The binder covers a patch of strands and loops where exposed phenylalanine, proline and valine side chains lie among lysines and glutamates. This surface belongs to a translation elongation factor-like protein from Candidatus Heimdallarchaeota archaeon, and the sequence shown may be a single domain of it.

Target sequence: MLAEEKVGEVFKFFAEPSVAAINVSDEIKIGDEIQFLGATTCFKMKVKSMEIEGESVEKVTAGQKVGIKVPERVRPNDEVYRVTE

The binder is an antibody Fv, which starts as: VH: DVQLQESGPSLVKPSQTLSLTCSVTGDSLEDFSVSWIRKFPGNRLEYMGFVDDEGFAQYNPSLKSRISITRDTSKNQYYLDLNSVTTEDTATYYCANGNLAYWGQGTLVTVSA VL: DIVLTQSPATLSVTPGNSVSLSCRASQSVYDYLHWYQQKSHESPRLLIKYATQSLSGIPSRFSGSGSGTDFTLSINSVETEDFGMYFCQQNLGIFPTFGGGTKLEIK

Computed backbone of the complex, before any changes:
């Protein structure tokens, strides 16, 4: 049950609100399980909320920039993968 | 611990720009961001936006055409500018840290001709 | 926007009695729900974070419960310094929203 498809890459982390800004390269939906992977980053989470420019969305696709609240610090260039069973 | 304090004019005329300063003191200012929140007459709270430790700001979409949040790290000061105010912008304005755990005491700004 | 509805708007209580304050979200916020106290002429004070977690220095008579859409702040044996406004706040997304508040006043 490891990540099989890259869905994005972190370009900014807003530390106090704990939000990752992600360049999306493939579809992400509310309810997906995603994994952040980088030199100092390795964790999974369920996508509970997504925002584009402050507006809530249910789905994002390649080329969009999305904000996702994360439970742990992430760093620019951390990769984001969809986890499938 | 961190302490925040708002300052600025208490009265602004319609169509002018409301400008407030948040002065921040304390330890552990790494990764520090400042949020602005206002409380209208009638106790409604509205989150306005924040500026992060790198100077990037994010604004509530309802205000984004009129709002600017900036900072001067040499002074540990953070600024709110709200353009083209009307009487509906009369409120108590608070600054707080990014996770809203520490708040300033608030400053009442009245918009009146 | 996620709307938080607090009830009742005003709650009158005799000191020593216990009360419960309600906050209902228009959609699930999971446990991203926080409670603040604001007394007259003071700034908001964070009491409970993530629905149930008390901050350091908060009297043990305050407790939070709930998840998803229905949340409760309980105050056991209300003291005179507890009177004031209570707000819930959600931060599931980037921009928090607040409930309309419950005024706790002396009966």
């Amino acid at each position: 049950m490891l990540a099989e498809e890259k869905v994005g890459e972190v370009f900014k982390f807003f530390a106090e609100p704990s939000v990752a800004a992600i360049n999306v390269s493939d579809e992400i939906k509310i309810g997906d399980e995603i994994q952040f992977l980088g030199a100092t980053t390795c964790f999974k989470m369920k996508v509970k909320s997504m925002e584009i420019e402050g507006e809530s969305v249910e789905k994002v696709t390649a080329g969009q920039k999305v904000g996702i609240k994360v439970p742990e610090r992430v760093r620019p260039n951390d990769e984001v993968y969809r986890v499938t069973e | 611990d961190v302490q925040l304090q708002e300052s600025g004019p208490s009265l602004v005329k319609p169509s002018q720009t409301l400008s407030l300063t948040c002065s921040v003191t304390g330890d552990s200012l790494e990764d520090f961001s400042v949020s602005w929140i206002r409380k209208f007459p009638g106790n409604r709270l509205e989150y306005m936006g924040f500026v992060d430790d790198e100077g990037f700001a994010q604004y509530n979409p309802s205000l984004k055409s009129r709002i600017s949040i900036t900072r001067d790290t040499s002074k540990n000061q953070y600024y709110l500018d709200l353009n083209s105010v009307t009487t509906e912008d009369t409120a108590t304005y608070y600054c707080a840290n990014g996770n809203l755990a520490y708040w300033g005491q608030g400053t009442l700004v009245t918009v009146s001709a | 926007d996620i709307v938080l509805t607090q009830s009742p708007a005003t709650l009158s209580v005799t000191p020593g009695n216990s009360v419960s304050l309600s906050c209902r979200a228009s959609q699930s916020v999971y446990d991203y729900l926080h409670w603040y106290q604001q007394k007259s002429h003071e700034s908001p004070r964070l009491l409970i974070k993530y629905a149930t977690q008390s901050l350091s220095g908060i009297p043990s008579r305050f407790s939070g419960s709930g998840s998803g859409t229905d949340f409760t702040l309980s105050i056991n044996s209300v003291e005179t310094e507890d009177f004031g406004m209570y707000f819930c706040q959600q931060n599931l997304g980037i921009f928090p929203t607040f409930g309309g508040g419950t005024k706790l006043e002396i009966k």

All structures and binding effects here come from computed models of the complex, not from measurements. Numbering runs sequentially along each chain and follows no antibody scheme. Binder residues are marked VH or VL, and unmarked residues belong to the target. Each trial is compared with the current lead, initially the starting design.

Trial 1 combines VH G98Y with VL Y30F and I94L, and predicted affinity decreases. In the current lead, VH Gly98 in CDR-H3 makes a backbone hydrogen bond to Glu16, VL Tyr30 in CDR-L1 rests against Lys48, and VL Ile94 in CDR-L3 meets Val19 and Glu51. The variant cannot be placed reliably on the target, so there are no new contacts to explain the loss.

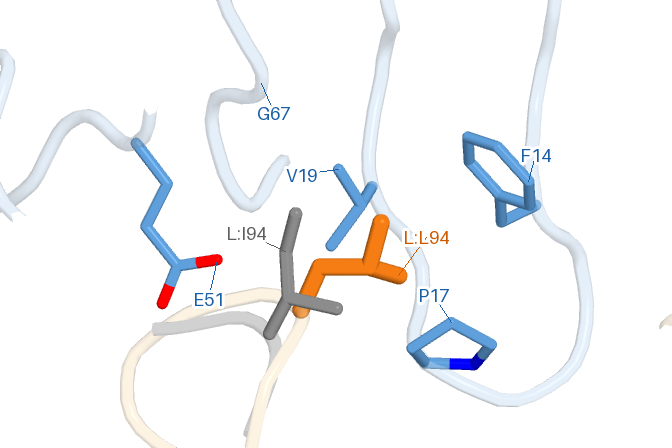
VL I94L is shown near Phe14, Pro17, Val19 and Glu51, with the old side chain gray, the new one orange and target residues blue. The close-ups each come from a single predicted structure, whose polar contacts are dashed; a bond that most other predictions lack is treated as absent in the text.

Trial 2 makes the swaps VH D53E, VH F56Y and VL I94L, for a large predicted loss. Both VH positions lie in CDR-H2, where VH Asp53 has no steady partner and VH Phe56 leans on Lys12. Each swap is chemically conservative, yet together they leave the binding mode uncertain, and the cause is unclear.

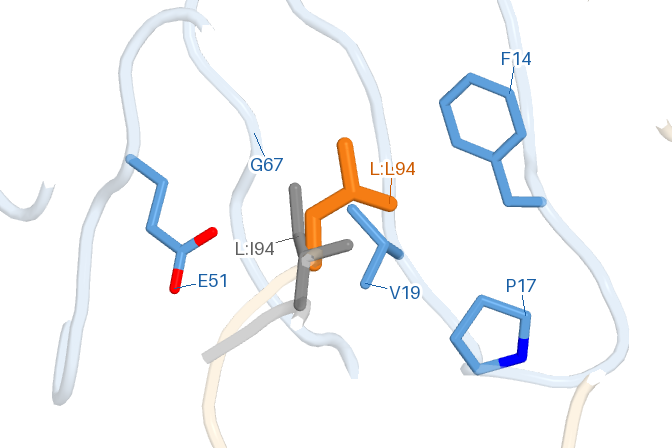
VL I94L appears with Phe14, Pro17, Val19, Glu51 and Gly67.

With VH F50G alone, trial 3 is predicted to bind far more weakly. The ring of VH Phe50 in CDR-H2 lies against Phe14 and Pro17, and without it the model finds no dependable placement. Glycine has no side chain to cover these nonpolar residues and also loosens the backbone, either of which could contribute.

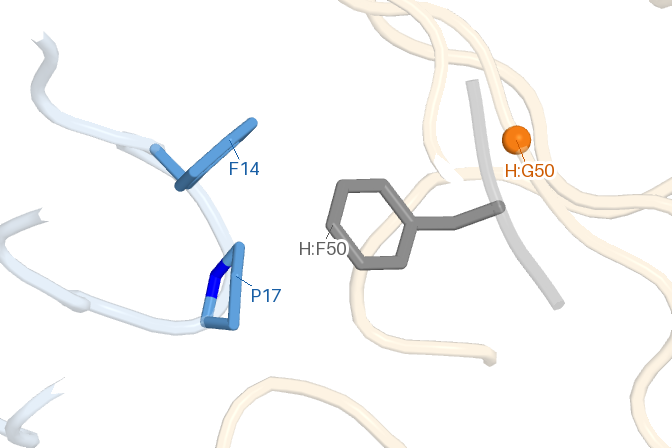
VH F50G is shown beside Phe14 and Pro17.

In trial 4, VH Q58V increases predicted affinity. Both side chains at this CDR-H2 position touch Phe14, but valine probably suits the aromatic ring better because it brings no polar amide to bury. Elsewhere, VH Ser33 trades a hydrogen bond to Glu16 for simple packing, and VH Pro61 leaves Glu55. This variant becomes the current lead.

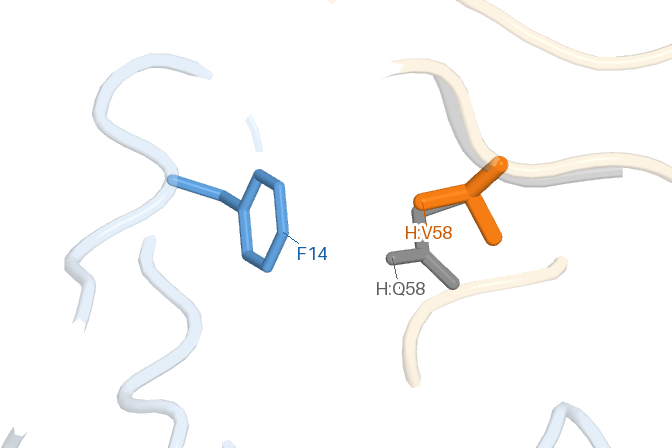
VH Q58V is shown beside Phe14.

Trial 5, with VH D31Y, F50S and F56N, is much less likely to bind, by the model. VH Asp31 in CDR-H1 has been touching Ala15 and forming a salt bridge with Arg73, while the two phenylalanines cover Lys12, Phe14 and Pro17 between them. No trustworthy complex emerges. Replacing rings with small polar groups plausibly repeats the problem of trial 3, though the lost charge may also matter.

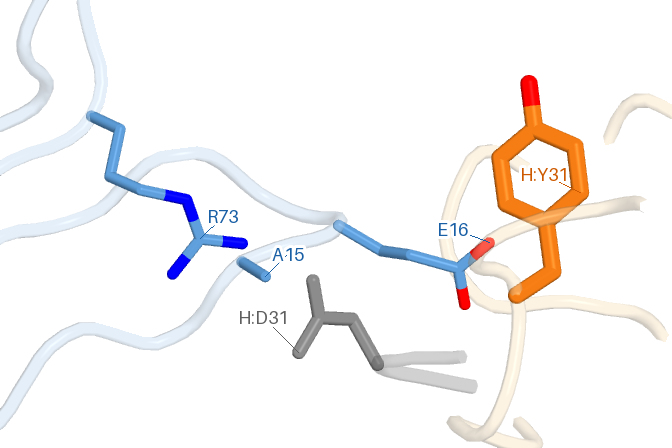
VH D31Y is overlaid on the earlier design's pose, near Ala15, Glu16 and Arg73.

Trial 6 brings together VH D53E, F56Y and G98Y and is predicted to stabilize the complex. VH Tyr98 keeps glycine's backbone hydrogen bond and adds a ring against Glu16 and Pro17, while neighboring VH Asn99 gains hydrogen bonds to Glu16. VH Tyr56 covers Lys12 and Phe14 as phenylalanine did, and VH Glu53 only grazes Phe13 and Ala15. The added ring is an attractive explanation, but it is not tested alone. All three swaps are carried forward, even though each appeared earlier in a losing combination.

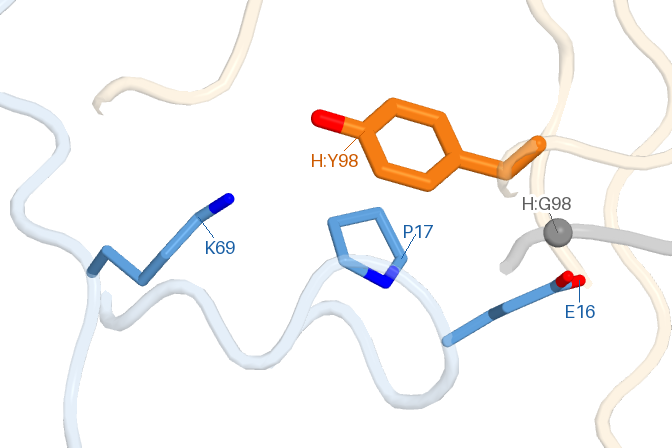
VH G98Y is shown with Glu16, Pro17 and Lys69.

Trial 7 introduces VH N97H with VL Y30E and L92Q, and predicted affinity decreases sharply. Before the swaps, VH Asn97 hydrogen-bonds to Glu16, VL Tyr30 lies along Lys48, and VL Leu92 touches Lys48 and Ser49. The new arrangement is too uncertain to read. Glutamate near lysine may look appealing, but much of a lysine is hydrocarbon, and the replacements may cover that stalk poorly.

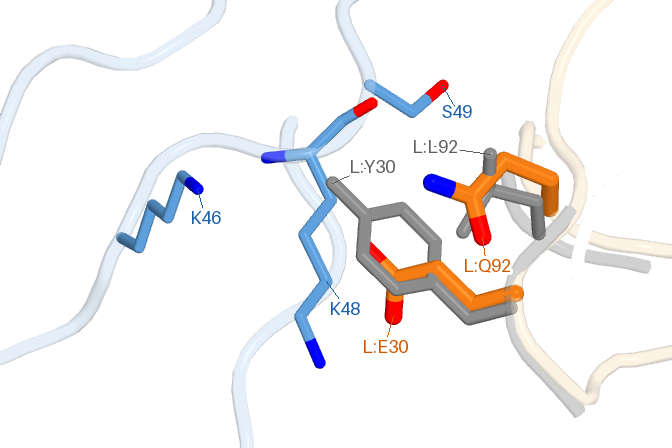
VL L92Q and Y30E are overlaid on the earlier design's pose, near Lys46, Lys48 and Ser49.

In trial 8, VH F32H, V34W and N99R give a predicted gain. VH His32 in CDR-H1 hydrogen-bonds to and rests against Glu16, which the phenylalanine hardly reached. VH Arg99 replaces asparagine's neutral contacts with a salt bridge to Glu16 and a hydrogen bond to its backbone. VH Trp34, like the valine before it, makes no steady target contact. Better pairing of Glu16 plausibly outweighs the loss of its bond to VH Asn97 and of the contact between VH Asp31 and Ala15. The three swaps enter the current lead as a group.

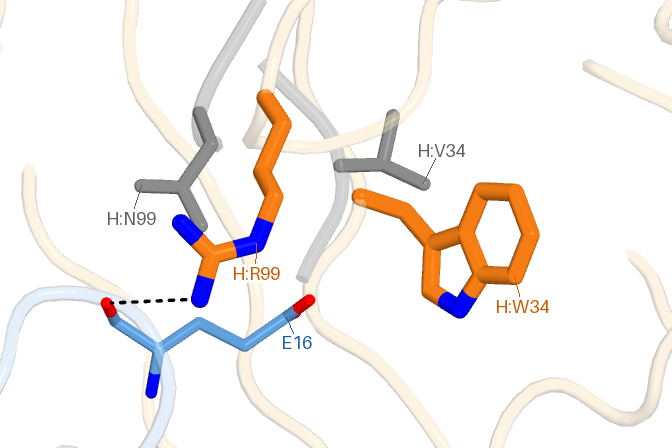
VH N99R and V34W are shown with Glu16.

Trial 9 reverses a charge with VH D31R, and predicted affinity is essentially unchanged. By this stage VH Asp31 has no steady hold on the target, and arginine finds none either, which probably explains the indifference. The current lead keeps aspartate.

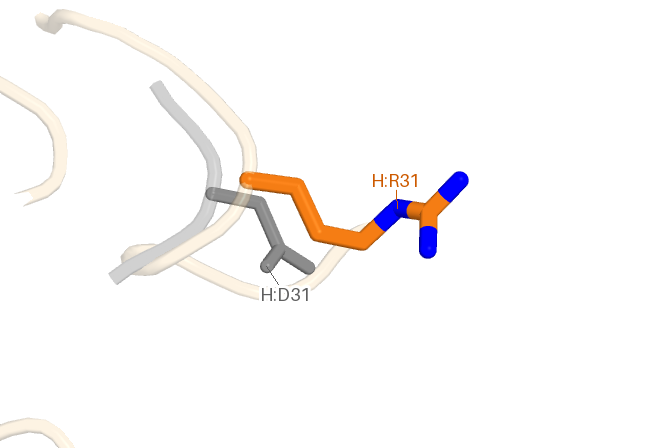
VH D31R is shown with no target residue close enough to draw.

Trial 10 pairs VL I94R with F95A and is predicted to bind more weakly. VL Arg94 retains isoleucine's contacts with Phe14, Pro17 and Val19 and even adds a salt bridge to Glu51. VL Ala95 loses phenylalanine's light touch on Glu51 and Gly54, and some VH packing against Glu16 and Phe14 disappears. Placing a charge on a nonpolar patch may cost more than the salt bridge returns, although the missing ring could also be responsible.

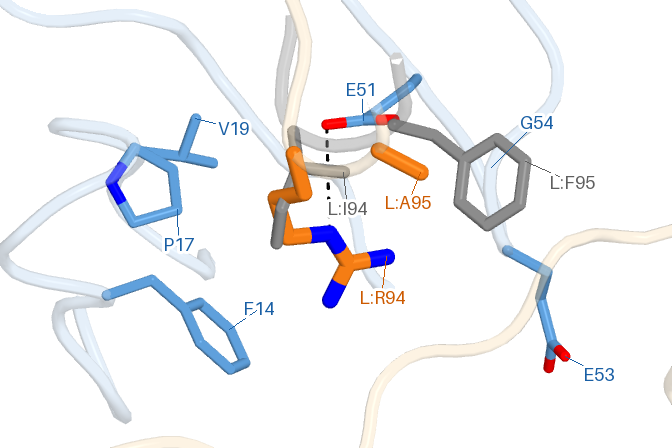
VL I94R and F95A are shown with Phe14, Pro17, Val19, Glu51 and Gly54.

With VH A101E and VL F95H, trial 11 is more likely to bind, by the model. VH position 101 in CDR-H3 has no steady target contact before or after, and VL His95 skims Glu51 and Gly54 much as phenylalanine did. The contacts do not explain the gain, but both swaps are kept.

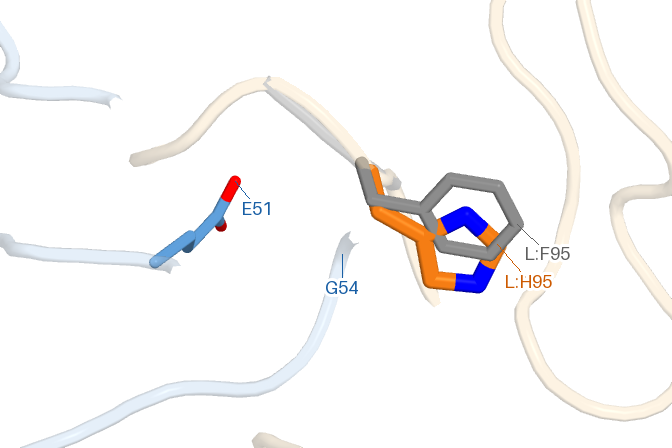
VL F95H is shown near Glu51 and Gly54.

Trial 12 tests VL I94L alone, and the design is predicted to bind more tightly. Leucine preserves the packing against Phe14, Pro17 and Val19 and the backbone hydrogen bond to Glu51. VL His95 now settles against Gly54 as VH Pro61 leaves it, and VL Tyr30 gains a hydrogen bond to the backbone of Lys48. Moving the side chain's branch outward may let the loops seat better. The swap joins the current lead, so the losses in trials 1 and 2 probably reflect its companion swaps or the earlier background.

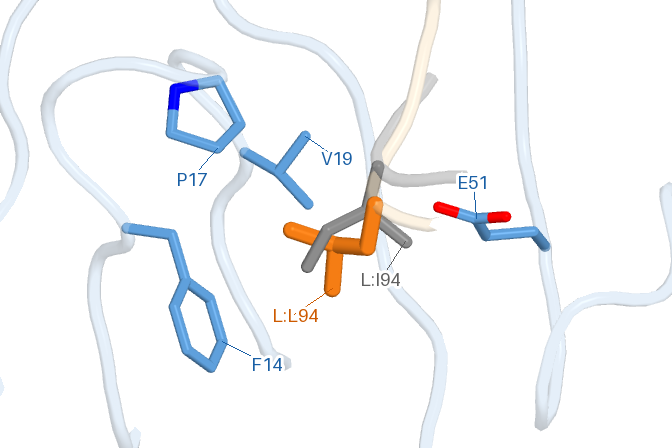
VL I94L is shown among Phe14, Pro17, Val19 and Glu51.

Trial 13 combines VH S33A, VH Y98W and VL L94K, and is predicted to destabilize the complex greatly. In the current lead, VH Ser33 makes a backbone hydrogen bond to Glu16, VH Tyr98 covers Glu16 and Pro17, and VL Leu94 occupies the nonpolar patch. The variant has no reliable bound structure. Lysine may suit that patch poorly, as suspected for arginine, and tryptophan may be too bulky, but their effects cannot be separated.

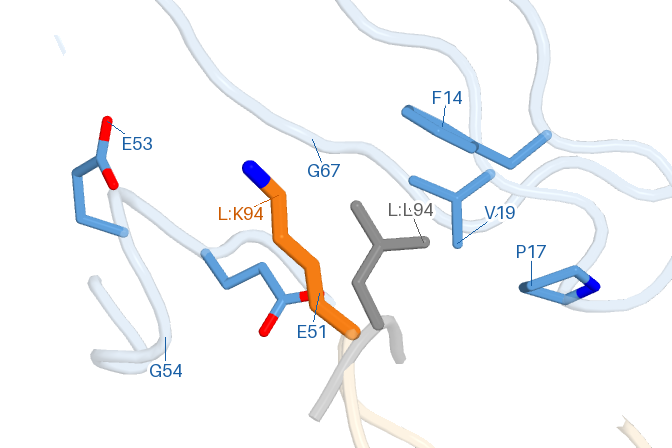
VL L94K is overlaid on the earlier design's pose, near Phe14, Pro17, Val19 and Glu51.

In trial 14, VH D52Y, VH Y56D and VL G93H produce a large predicted loss. VH Tyr52 gives up aspartate's salt bridge to Lys12 and lies against Phe14 and Pro17, while VH Asp56 pairs with Lys12 in place of tyrosine's packing. VL His93 hydrogen-bonds to Ser56, whereas glycine only brushed the target. The binder shifts, however: VH Phe50 and VH Val58 lose Phe14, and VL Gln27 loses Ser56. The new contacts seem to displace more valuable ones.

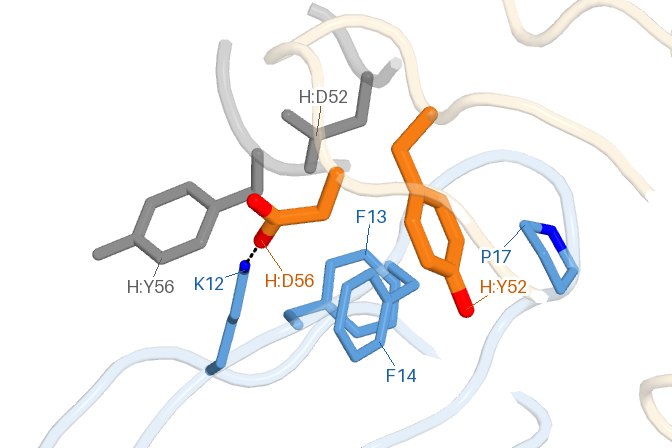
VH D52Y and Y56D are shown with Lys12, Phe13, Phe14 and Pro17.

Trial 15 makes the swaps VH Y98L, VL Y30K and VL L94Y, and predicted affinity decreases steeply. The changes remove the rings lying against Pro17 and Lys48, set a positive charge near that lysine, and put a larger side chain where VL Leu94 fits. Any of these could hurt, and the model cannot position the variant well enough to say which.

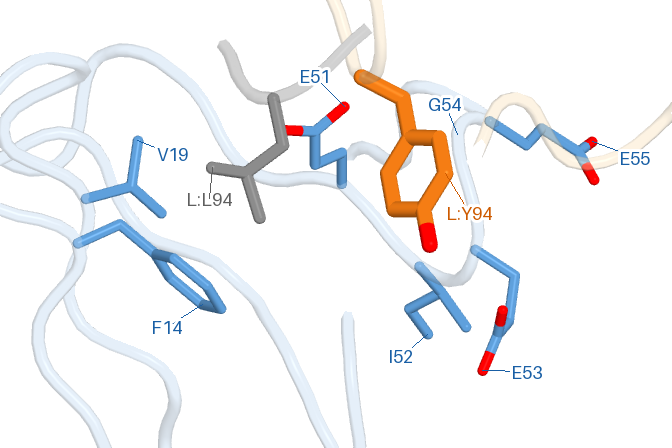
VL L94Y is overlaid on the earlier design's pose, near Phe14, Val19 and the stretch from Glu51 to Glu55.

Trial 16, VH F50P alone, is predicted to bind far more weakly. Proline keeps none of phenylalanine's contact with Phe14 and Pro17, and VL Asp1 ends up near the like-charged Glu55. Since flexible glycine and rigid proline both fare badly here, the missing ring is the simplest common explanation.

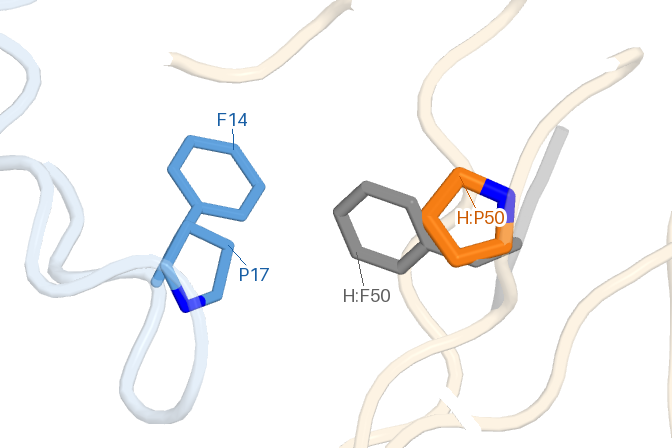
VH F50P is shown beside Phe14 and Pro17.

The best design overall comes from trial 12 and represents a large predicted gain over the start. It carries VH F32H, V34W, D53E, F56Y, Q58V, G98Y, N99R and A101E, together with VL I94L and F95H.

Final sequence: VH: DVQLQESGPSLVKPSQTLSLTCSVTGDSLEDHSWSWIRKFPGNRLEYMGFVDEEGYAVYNPSLKSRISITRDTSKNQYYLDLNSVTTEDTATYYCANYRLEYWGQGTLVTVSA VL: DIVLTQSPATLSVTPGNSVSLSCRASQSVYDYLHWYQQKSHESPRLLIKYATQSLSGIPSRFSGSGSGTDFTLSINSVETEDFGMYFCQQNLGLHPTFGGGTKLEIK

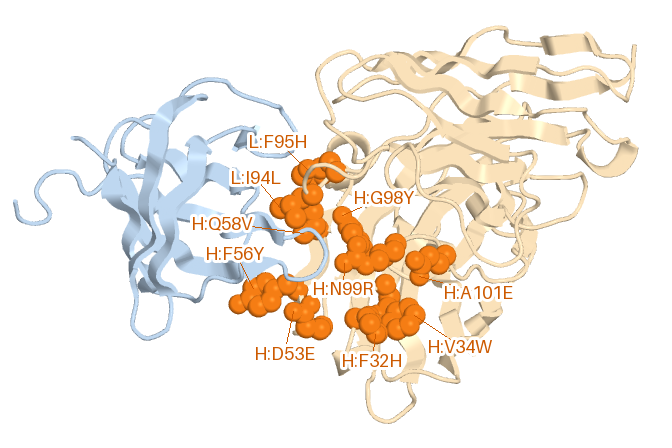
The whole final complex is shown with the target pale blue, the binder pale orange and the side chains that differ from the start as orange spheres.

The predictions favor a binder that covers Phe14, Pro17 and Val19 with well-fitted nonpolar side chains: phenylalanine at VH 50, valine at VH 58 and leucine at VL 94. These choices have the firmest support, because each position was tested alone. Grouped swaps also favor surrounding Glu16, with tyrosine at VH 98 for packing, histidine at VH 32 as a possible hydrogen-bond partner and arginine at VH 99 for a salt bridge.

Around that center, the modelled interface meets Lys12 with acidic side chains at VH 52 and 54 and a ring at VH 56. Tyrosines at VL 30 and 32 lie along Lys48 and Lys69, and VL His95 hydrogen-bonds to Glu51. The predictions argue most clearly against removing the ring at VH 50. Less directly, they disfavor positively charged or bulky residues at VL 94, either charge at VL 30, and new contacts that come at the cost of the existing cover on Phe14.